Biochemist: What surface of the target does the binder cover?

Structural biologist: The target is an HTH arsR-type domain-containing protein from Micrococcales. The helical minibinder covers a hydrophobic patch on its first helix, an adjoining stretch of serines and arginines, and part of a nearby helix. All structures and outcomes here are computed, so experiments might show different effects on binding.

Biochemist: The target sequence is MSHTADLEAAAHLFRALSSSSRLGLLRLLREGAATVTQLAERSGLSQPLVSQHLRTLREAGLVNFTRTGRETHYSLADPHVAQLLDTVLAHVVEDRRCPA

The binder starts as SEEERERLESRIEILEDQIKDAEEVIRVAKVFIREFEREAKQPGVSPERREFLKELVEVLKELLKELREELREAKERLEEVEEALS

Backbone model:
């Protein structure tokens, strides 16, 4: 894998993890797979917004989906995503202690 | 029509979320750039870690440039949709 491609993937990952809405969706998916409707109900975001954020997360490799009949269920892509989420959340807590 | 108004209002919602999202990412990126630059200057950091931090900072600076352009474009489009709605 080229050095440039690795850095571009890192940028996509960073962008995906830097939104409170997307972090909220990842935390919900950590609890279990869910549909857009379920995520919208639990997050308070509209279904179009949830769908948009899920595309961003999927493009960053953080979620996947499976189709069962007419339903699409989203889930975390792998266990390393849960570890990454914990690291990002811990870093955000440290940021609250830093001056703007 | 009522249907056209609803489509424009939904587009406004999406654009406002895009603006808020870009602003959040910009804010977080600036914090990480400062922290990584600070770490890279510490005398105990290994040459390999220092180079990695420098590369991350460059990536984040390029992301900031892209996000600022995206923010400008989203704000312009929001104004256009709001004018069409009024």
């Amino acid at each position: 894998m080229s050095h440039t491609a690795d850095l571009e993937a890192a940028a996509h990952l960073f962008r995906a993890l830097s939104s409170s809405s997307r972090l909220g969706l990842l935390r919900l998916l950590r609890e279990g797979a869910a549909t857009v409707t379920q995520l919208a109900e639990r997050s308070g975001l509209s279904q179009p917004l949830v769908s948009q954020h899920l595309r961003t997360l999927r493009e960053a490799g953080l979620v996947n989906f499976t189709r069962t009949g007419r339903e699409t269920h989203y889930s975390l892509a792998d266990p390393h995503v849960a570890q990454l989420l914990d690291t990002v959340l811990a870093h955000v807590v440290e940021d609250r202690r830093c001056p703007a | 029509s009522e249907e056209e108004r609803e489509r424009l209002e939904s587009r406004i919602e999406i654009l406002e979320d895009q603006i808020k999202d870009a602003e959040e990412v910009i804010r977080v990126a600036k914090v990480f750039i400062r922290e990584f630059e600070r770490e890279a200057k510490q005398p105990g950091v290994s040459p390999e870690r220092r180079e990695f931090l420098k590369e991350l900072v460059e990536v984040l600076k390029e992301l900031l440039k892209e996000l600022r352009e995206e923010l400008r474009e989203a704000k312009e489009r929001l104004e256009e949709v709001e004018e069409a709605l009024s």

Each mutant is compared with the parent, the best design so far. What do I14->V and L67->Y do?

Structural biologist: They are predicted to be deleterious. In the parent, I14 on helix 1 grazes target L49 and Q52, and L67 on helix 2 rests against target R15. The mutant cannot be placed reliably, leaving the cause open.

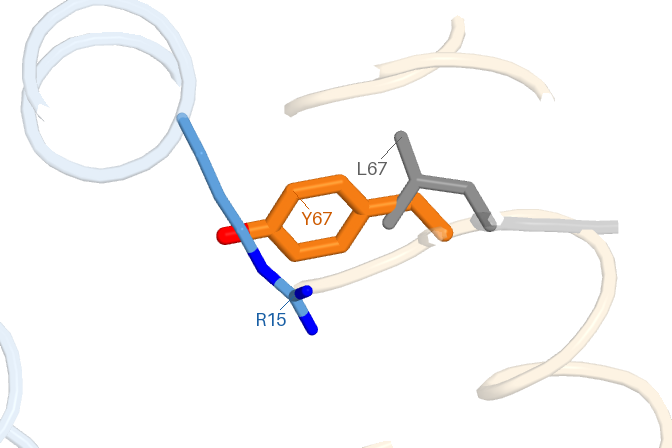
L67->Y near target R15, with the mutant overlaid on the parent's pose; old side chains are gray, new ones orange and target residues blue. The close-ups each come from a single predicted structure, whose polar contacts are dashed; the text goes by what most predictions agree on, which may be fewer bonds.

Biochemist: What about V28->I, V31->A and E35->Q, on helix 1?

Structural biologist: The calculation disfavors them. V28 originally lies against target F14 and S18, and V31 against target D95, while E35 has no stable partner. The mutant's pose is too uncertain to show what changes.

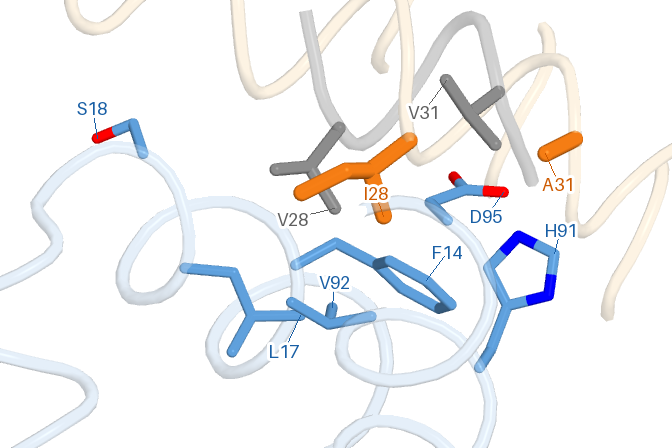
V28->I and V31->A near target F14, S18 and D95.

Biochemist: And R7->E, V28->N and E35->K?

Structural biologist: These are predicted to be beneficial and become part of the parent. N28 keeps valine's contacts, and its amide adds a hydrogen bond to the target's S18 backbone. K35 brushes target H91, while position 7 stays off the interface. Binder K20, F52 and L56 also gain contacts, so the credit cannot be assigned.

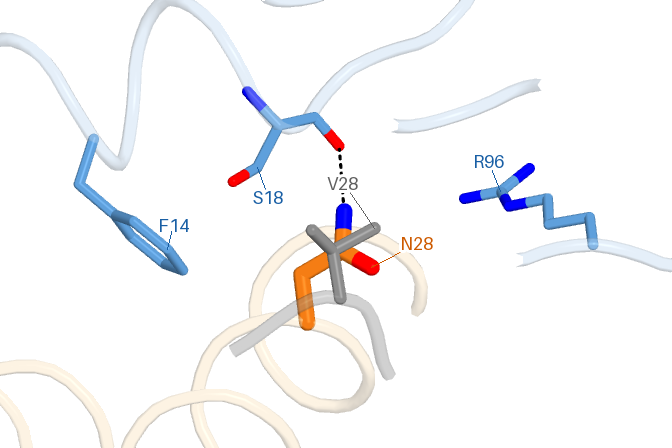
V28->N beside target F14, S18 and R96.

Biochemist: How does R27->A fare alone?

Structural biologist: It is favored by the calculation and carried forward. R27, on helix 1, sits near target R96, another positive charge. Alanine makes no lasting contact, so the gain probably reflects relief of repulsion, despite binder F52 losing touch with target H3.

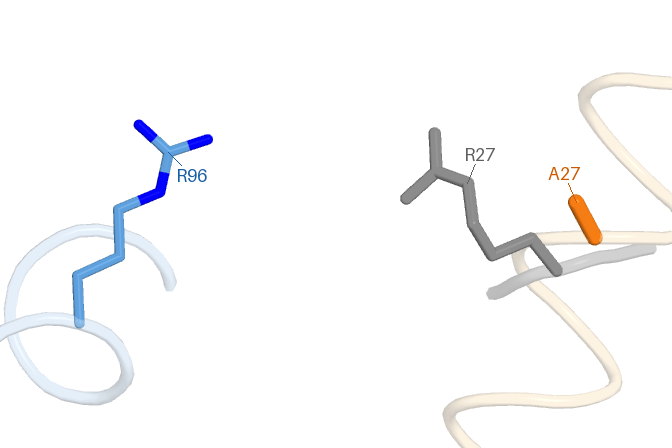
R27->A opposite target R96.

Biochemist: What happens with S10->I and E55->D?

Structural biologist: The pair is predicted to be beneficial, and both stay. On helix 2, the shorter D55 retains contact with target L7 and adds a hydrogen bond to target H3. Binder V59 also meets target A11. Neither residue at position 10 has a steady contact here, though I10 may still contribute.

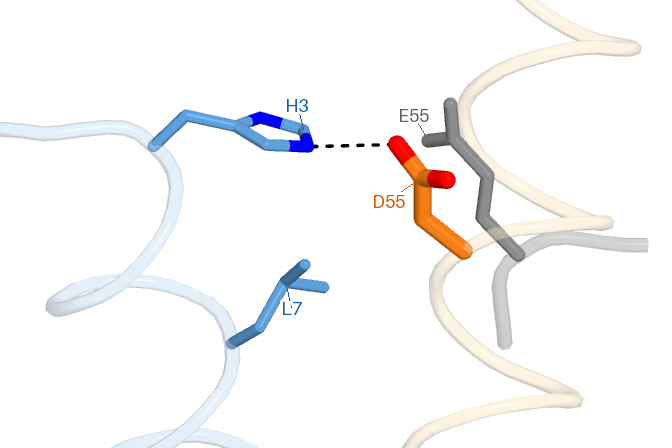
E55->D beside target H3 and L7.

Biochemist: Suppose we take E13->Q and E24->N.

Structural biologist: They are strongly disfavored by the calculation. In the parent's helix 1, E13 hydrogen-bonds to target S46 and touches L49, while E24 bonds to target S20, including its backbone. Neutral amides may be poorer partners, but the mutant has no dependable pose to inspect.

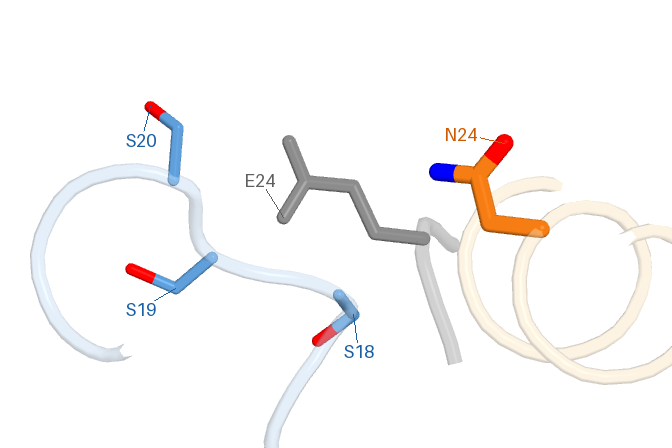
E24->N near target S18, S19 and S20.

Biochemist: What of E24->Q with K35->E?

Structural biologist: That combination is predicted to be strongly deleterious. Q24 preserves the bonds to target S20, though a neutral acceptor generally bonds more weakly than a carboxylate. E35 loses the hydrogen bond K35 makes to target H91 in this parent, and binder L63 leaves target R15. Either edit could be responsible.

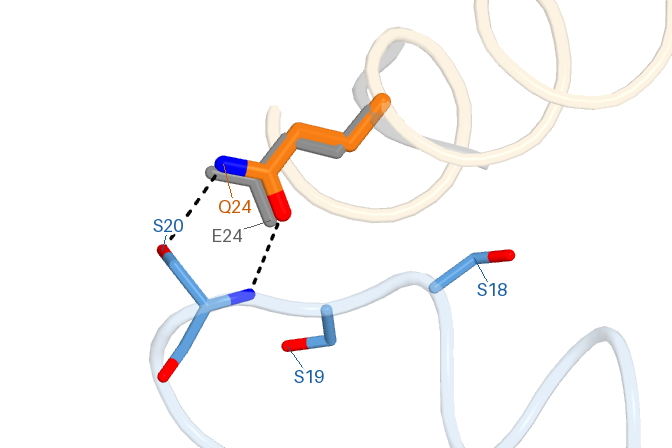
E24->Q beside target S18, S19 and S20.

Biochemist: On helix 2, what do V59->F and E70->G give?

Structural biologist: A mutant the calculation heavily disfavors. V59 normally nestles against target L7 and A11, and E70 forms a salt bridge with target R15. A ring may crowd the first site, and glycine removes the charge and tends to destabilize helices. Without a trustworthy pose, these remain guesses.

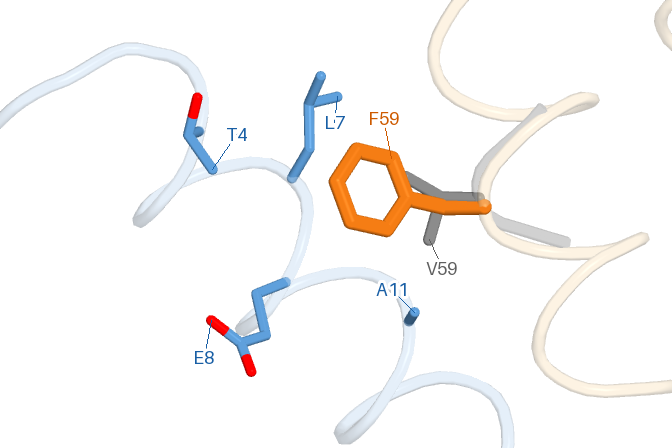
V59->F near target L7 and A11.

Biochemist: What if N28->V and D55->E restore the starting residues?

Structural biologist: The reversal is predicted to be deleterious. Valine still touches target F14 and S18 but cannot supply asparagine's hydrogen bond to S18. E55 bonds to target H3 but loses L7. Binder V25 and V59 also lose hydrophobic contacts, although L63 gains one. The missing bond is one plausible cause.

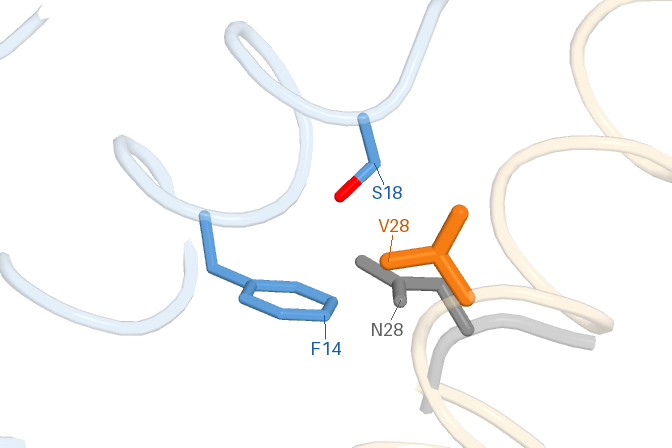
N28->V beside target F14 and S18.

Biochemist: How about I14->L and E24->D?

Structural biologist: The calculation strongly disfavors them. L14 makes fuller contact with target L49, but D24 only skims target S18 and S20, losing glutamate's hydrogen bonds. Aspartate keeps the charge but is one carbon shorter, which suggests that reach matters.

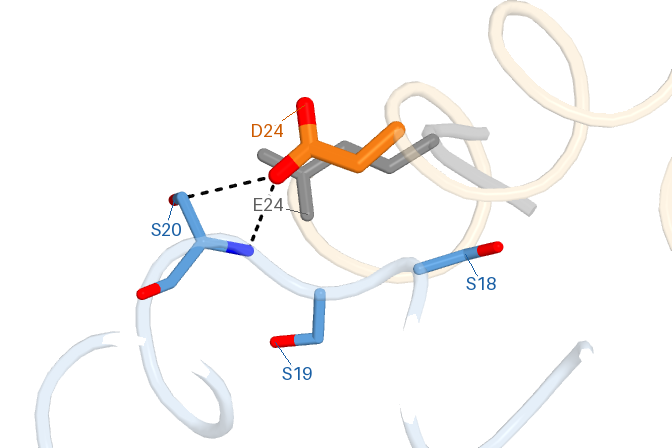
E24->D near target S18, S19 and S20.

Biochemist: And D21->E with F52->L?

Structural biologist: Those are predicted to be beneficial and join the parent. On helix 1, D21 hydrogen-bonds to target S19 and pairs with R22. The longer E21 trades that hydrogen bond for simple contact, but bridges target R15 as well as R22, plausibly driving the gain. L52 lightly touches target L7, where F52 has no steady partner. Binder E13 and D17 also gain hydrogen bonds, to the target's S46 backbone and S21 respectively.

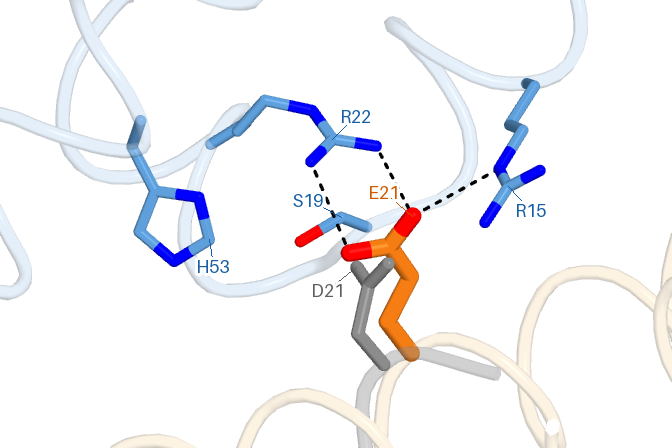
D21->E among target R15, S19, R22 and H53.

Biochemist: What comes of D17->S, E21->D and Q42->E?

Structural biologist: They are disfavored by the calculation. The small S17 still touches target L49 but loses aspartate's bonds to target S21 and H53. D21 regains its bond to target S19 but gives up R15. Position 42, in a loop, stays clear of the target. The thinner polar network probably explains the decline.

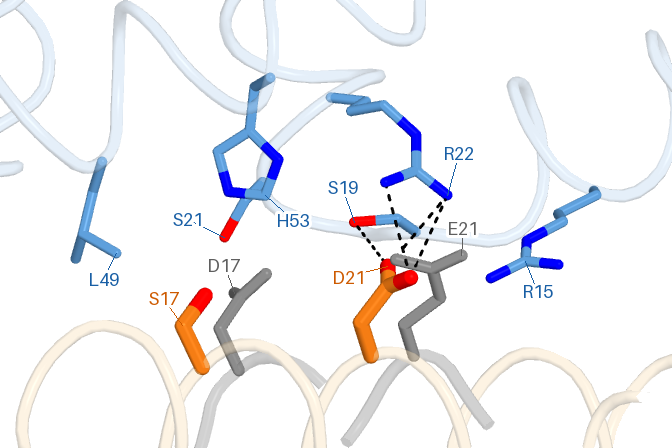
E21->D and D17->S near target R15, S21, R22 and H53.

Biochemist: What about E21->D with N28->L?

Structural biologist: This pair is predicted to be markedly deleterious. D21 again loses the salt bridge to target R15. Leucine lies against target F14 and S18 but cannot hydrogen-bond to the serine as N28 does. Both losses may contribute.

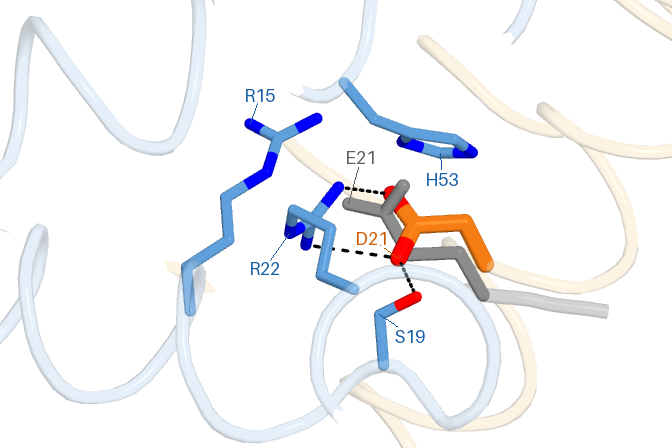
E21->D among target R15, S19, R22 and H53.

Biochemist: And E24->D with D55->N?

Structural biologist: The calculation disfavors them by a wide margin. N55 keeps aspartate's contact with target L7, whereas D24 again loses the hydrogen bonds to target S20. That makes the shortening the likelier cause, though it is not isolated.

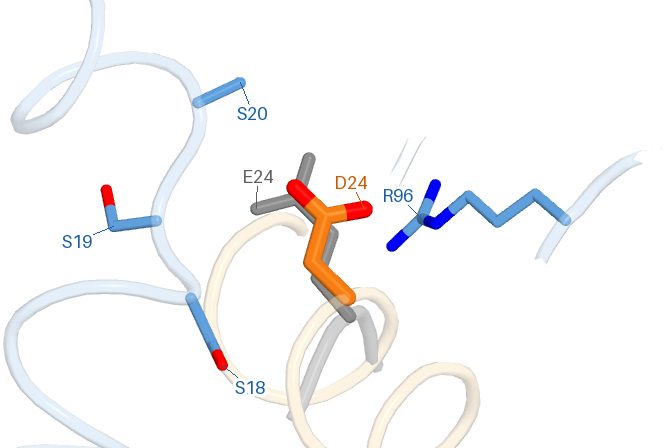
E24->D with target S18, S19, S20 and R96.

Biochemist: How do V25->K, L63->W and E70->W fare?

Structural biologist: They are predicted to be highly deleterious. In the parent, V25 sits against target F14, R15 and S18, L63 touches F14, and E70 pairs with R15. Lysine could repel that arginine, and the tryptophans add bulk while removing the salt bridge. The mutant's placement is too uncertain to confirm any of this.

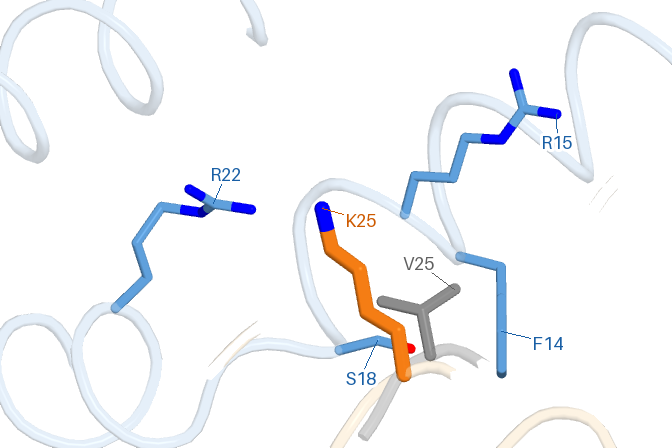
V25->K near target F14, R15, S18 and R22.

Biochemist: What do I10->E and N28->L do?

Structural biologist: They are strongly disfavored by the calculation. In this parent I10 touches target P48. Glutamate does too, but puts a charge against a nonpolar ring. L28 again offers contact with target S18 without the hydrogen bond, so both edits are suspects.

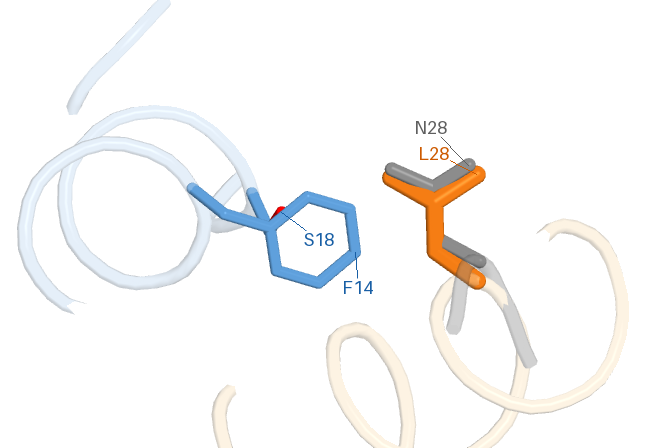
N28->L beside target F14 and S18.

Biochemist: Consider N28->V, A29->I and V59->F.

Structural biologist: Together they are predicted to be severely deleterious. V28 loses asparagine's hold on target F14 and S18. I29 touches F14 as alanine does, and F59 keeps target A11 but loses L7. Binder E24, V25 and D55 also shed contacts, suggesting that the added bulk disturbs the fit.

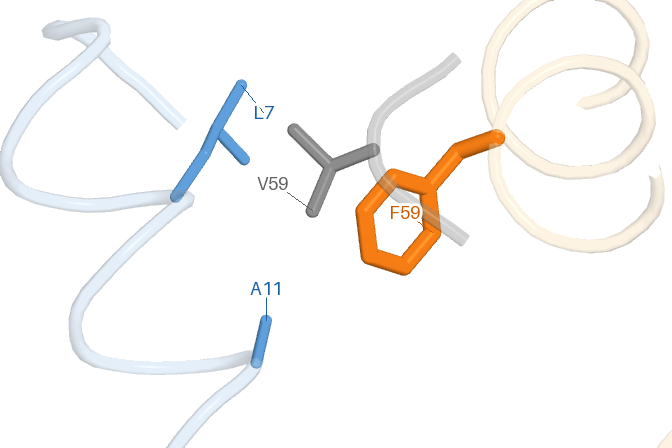
V59->F beside target L7 and A11.

Biochemist: And L56->A with L67->R?

Structural biologist: The calculation weighs heavily against them. A56 still touches target L7, but offers less hydrophobic surface. Where L67 only grazes target R15, R67 presses a like charge against it. Repulsion is a plausible cause, and binder E24, V25 and D55 lose contacts too, though L52 gains some.

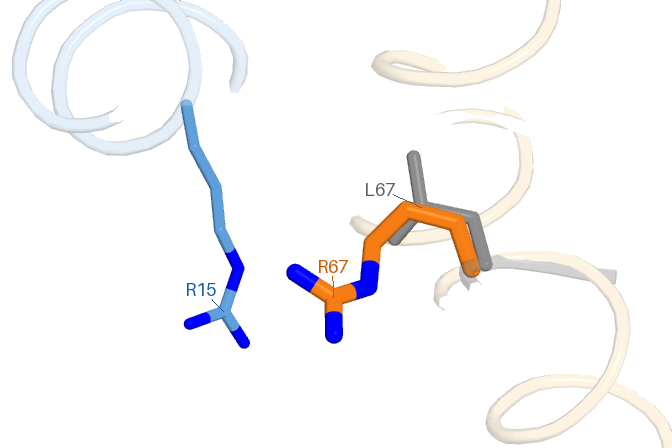
L67->R beside target R15.

Biochemist: Which design is best overall?

Structural biologist: The parent carrying R7->E, S10->I, D21->E, R27->A, V28->N, E35->K, F52->L and E55->D. The calculation strongly favors it over the start and models its interface confidently. Its sequence is SEEEREELEIRIEILEDQIKEAEEVIANAKVFIRKFEREAKQPGVSPERRELLKDLVEVLKELLKELREELREAKERLEEVEEALS

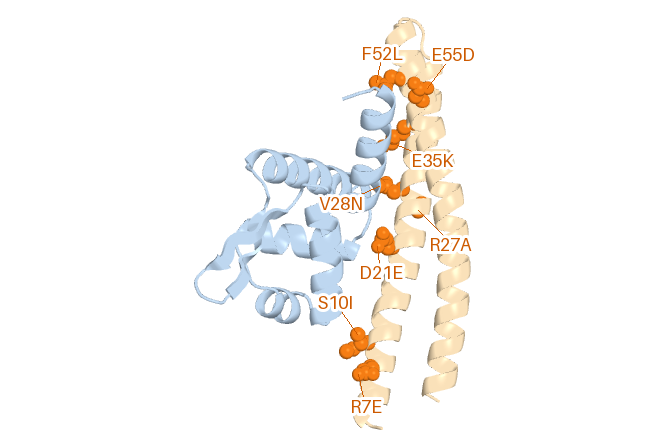
The final complex, with the target pale blue, the binder pale orange and side chains that differ from the start as orange spheres.

Biochemist: So what does this target want from a binder?

Structural biologist: The predictions favor acidic side chains along helix 1: E13 at target S46, D17 at target S21 and H53, and glutamates at 21 and 24, long enough to reach the target's R15 and R22 pair and its S20, respectively. Binder E70 also pairs with R15. At position 28 they favor asparagine, which both touches target F14 and hydrogen-bonds to S18.

The favored design surrounds target F14 with hydrophobic V25, A29, F32, L60 and L63. Binder D55, L56 and V59 cover target L7, while I10 and I14 meet target P48 and L49.

The predictions argue against positive charge near target R96 or R15, shortening or neutralizing the binder's interface acids, purely hydrophobic residues at 28, and large rings at 59, 63 or 67. Only R27->A appears alone, so the other preferences are inferred from combined edits.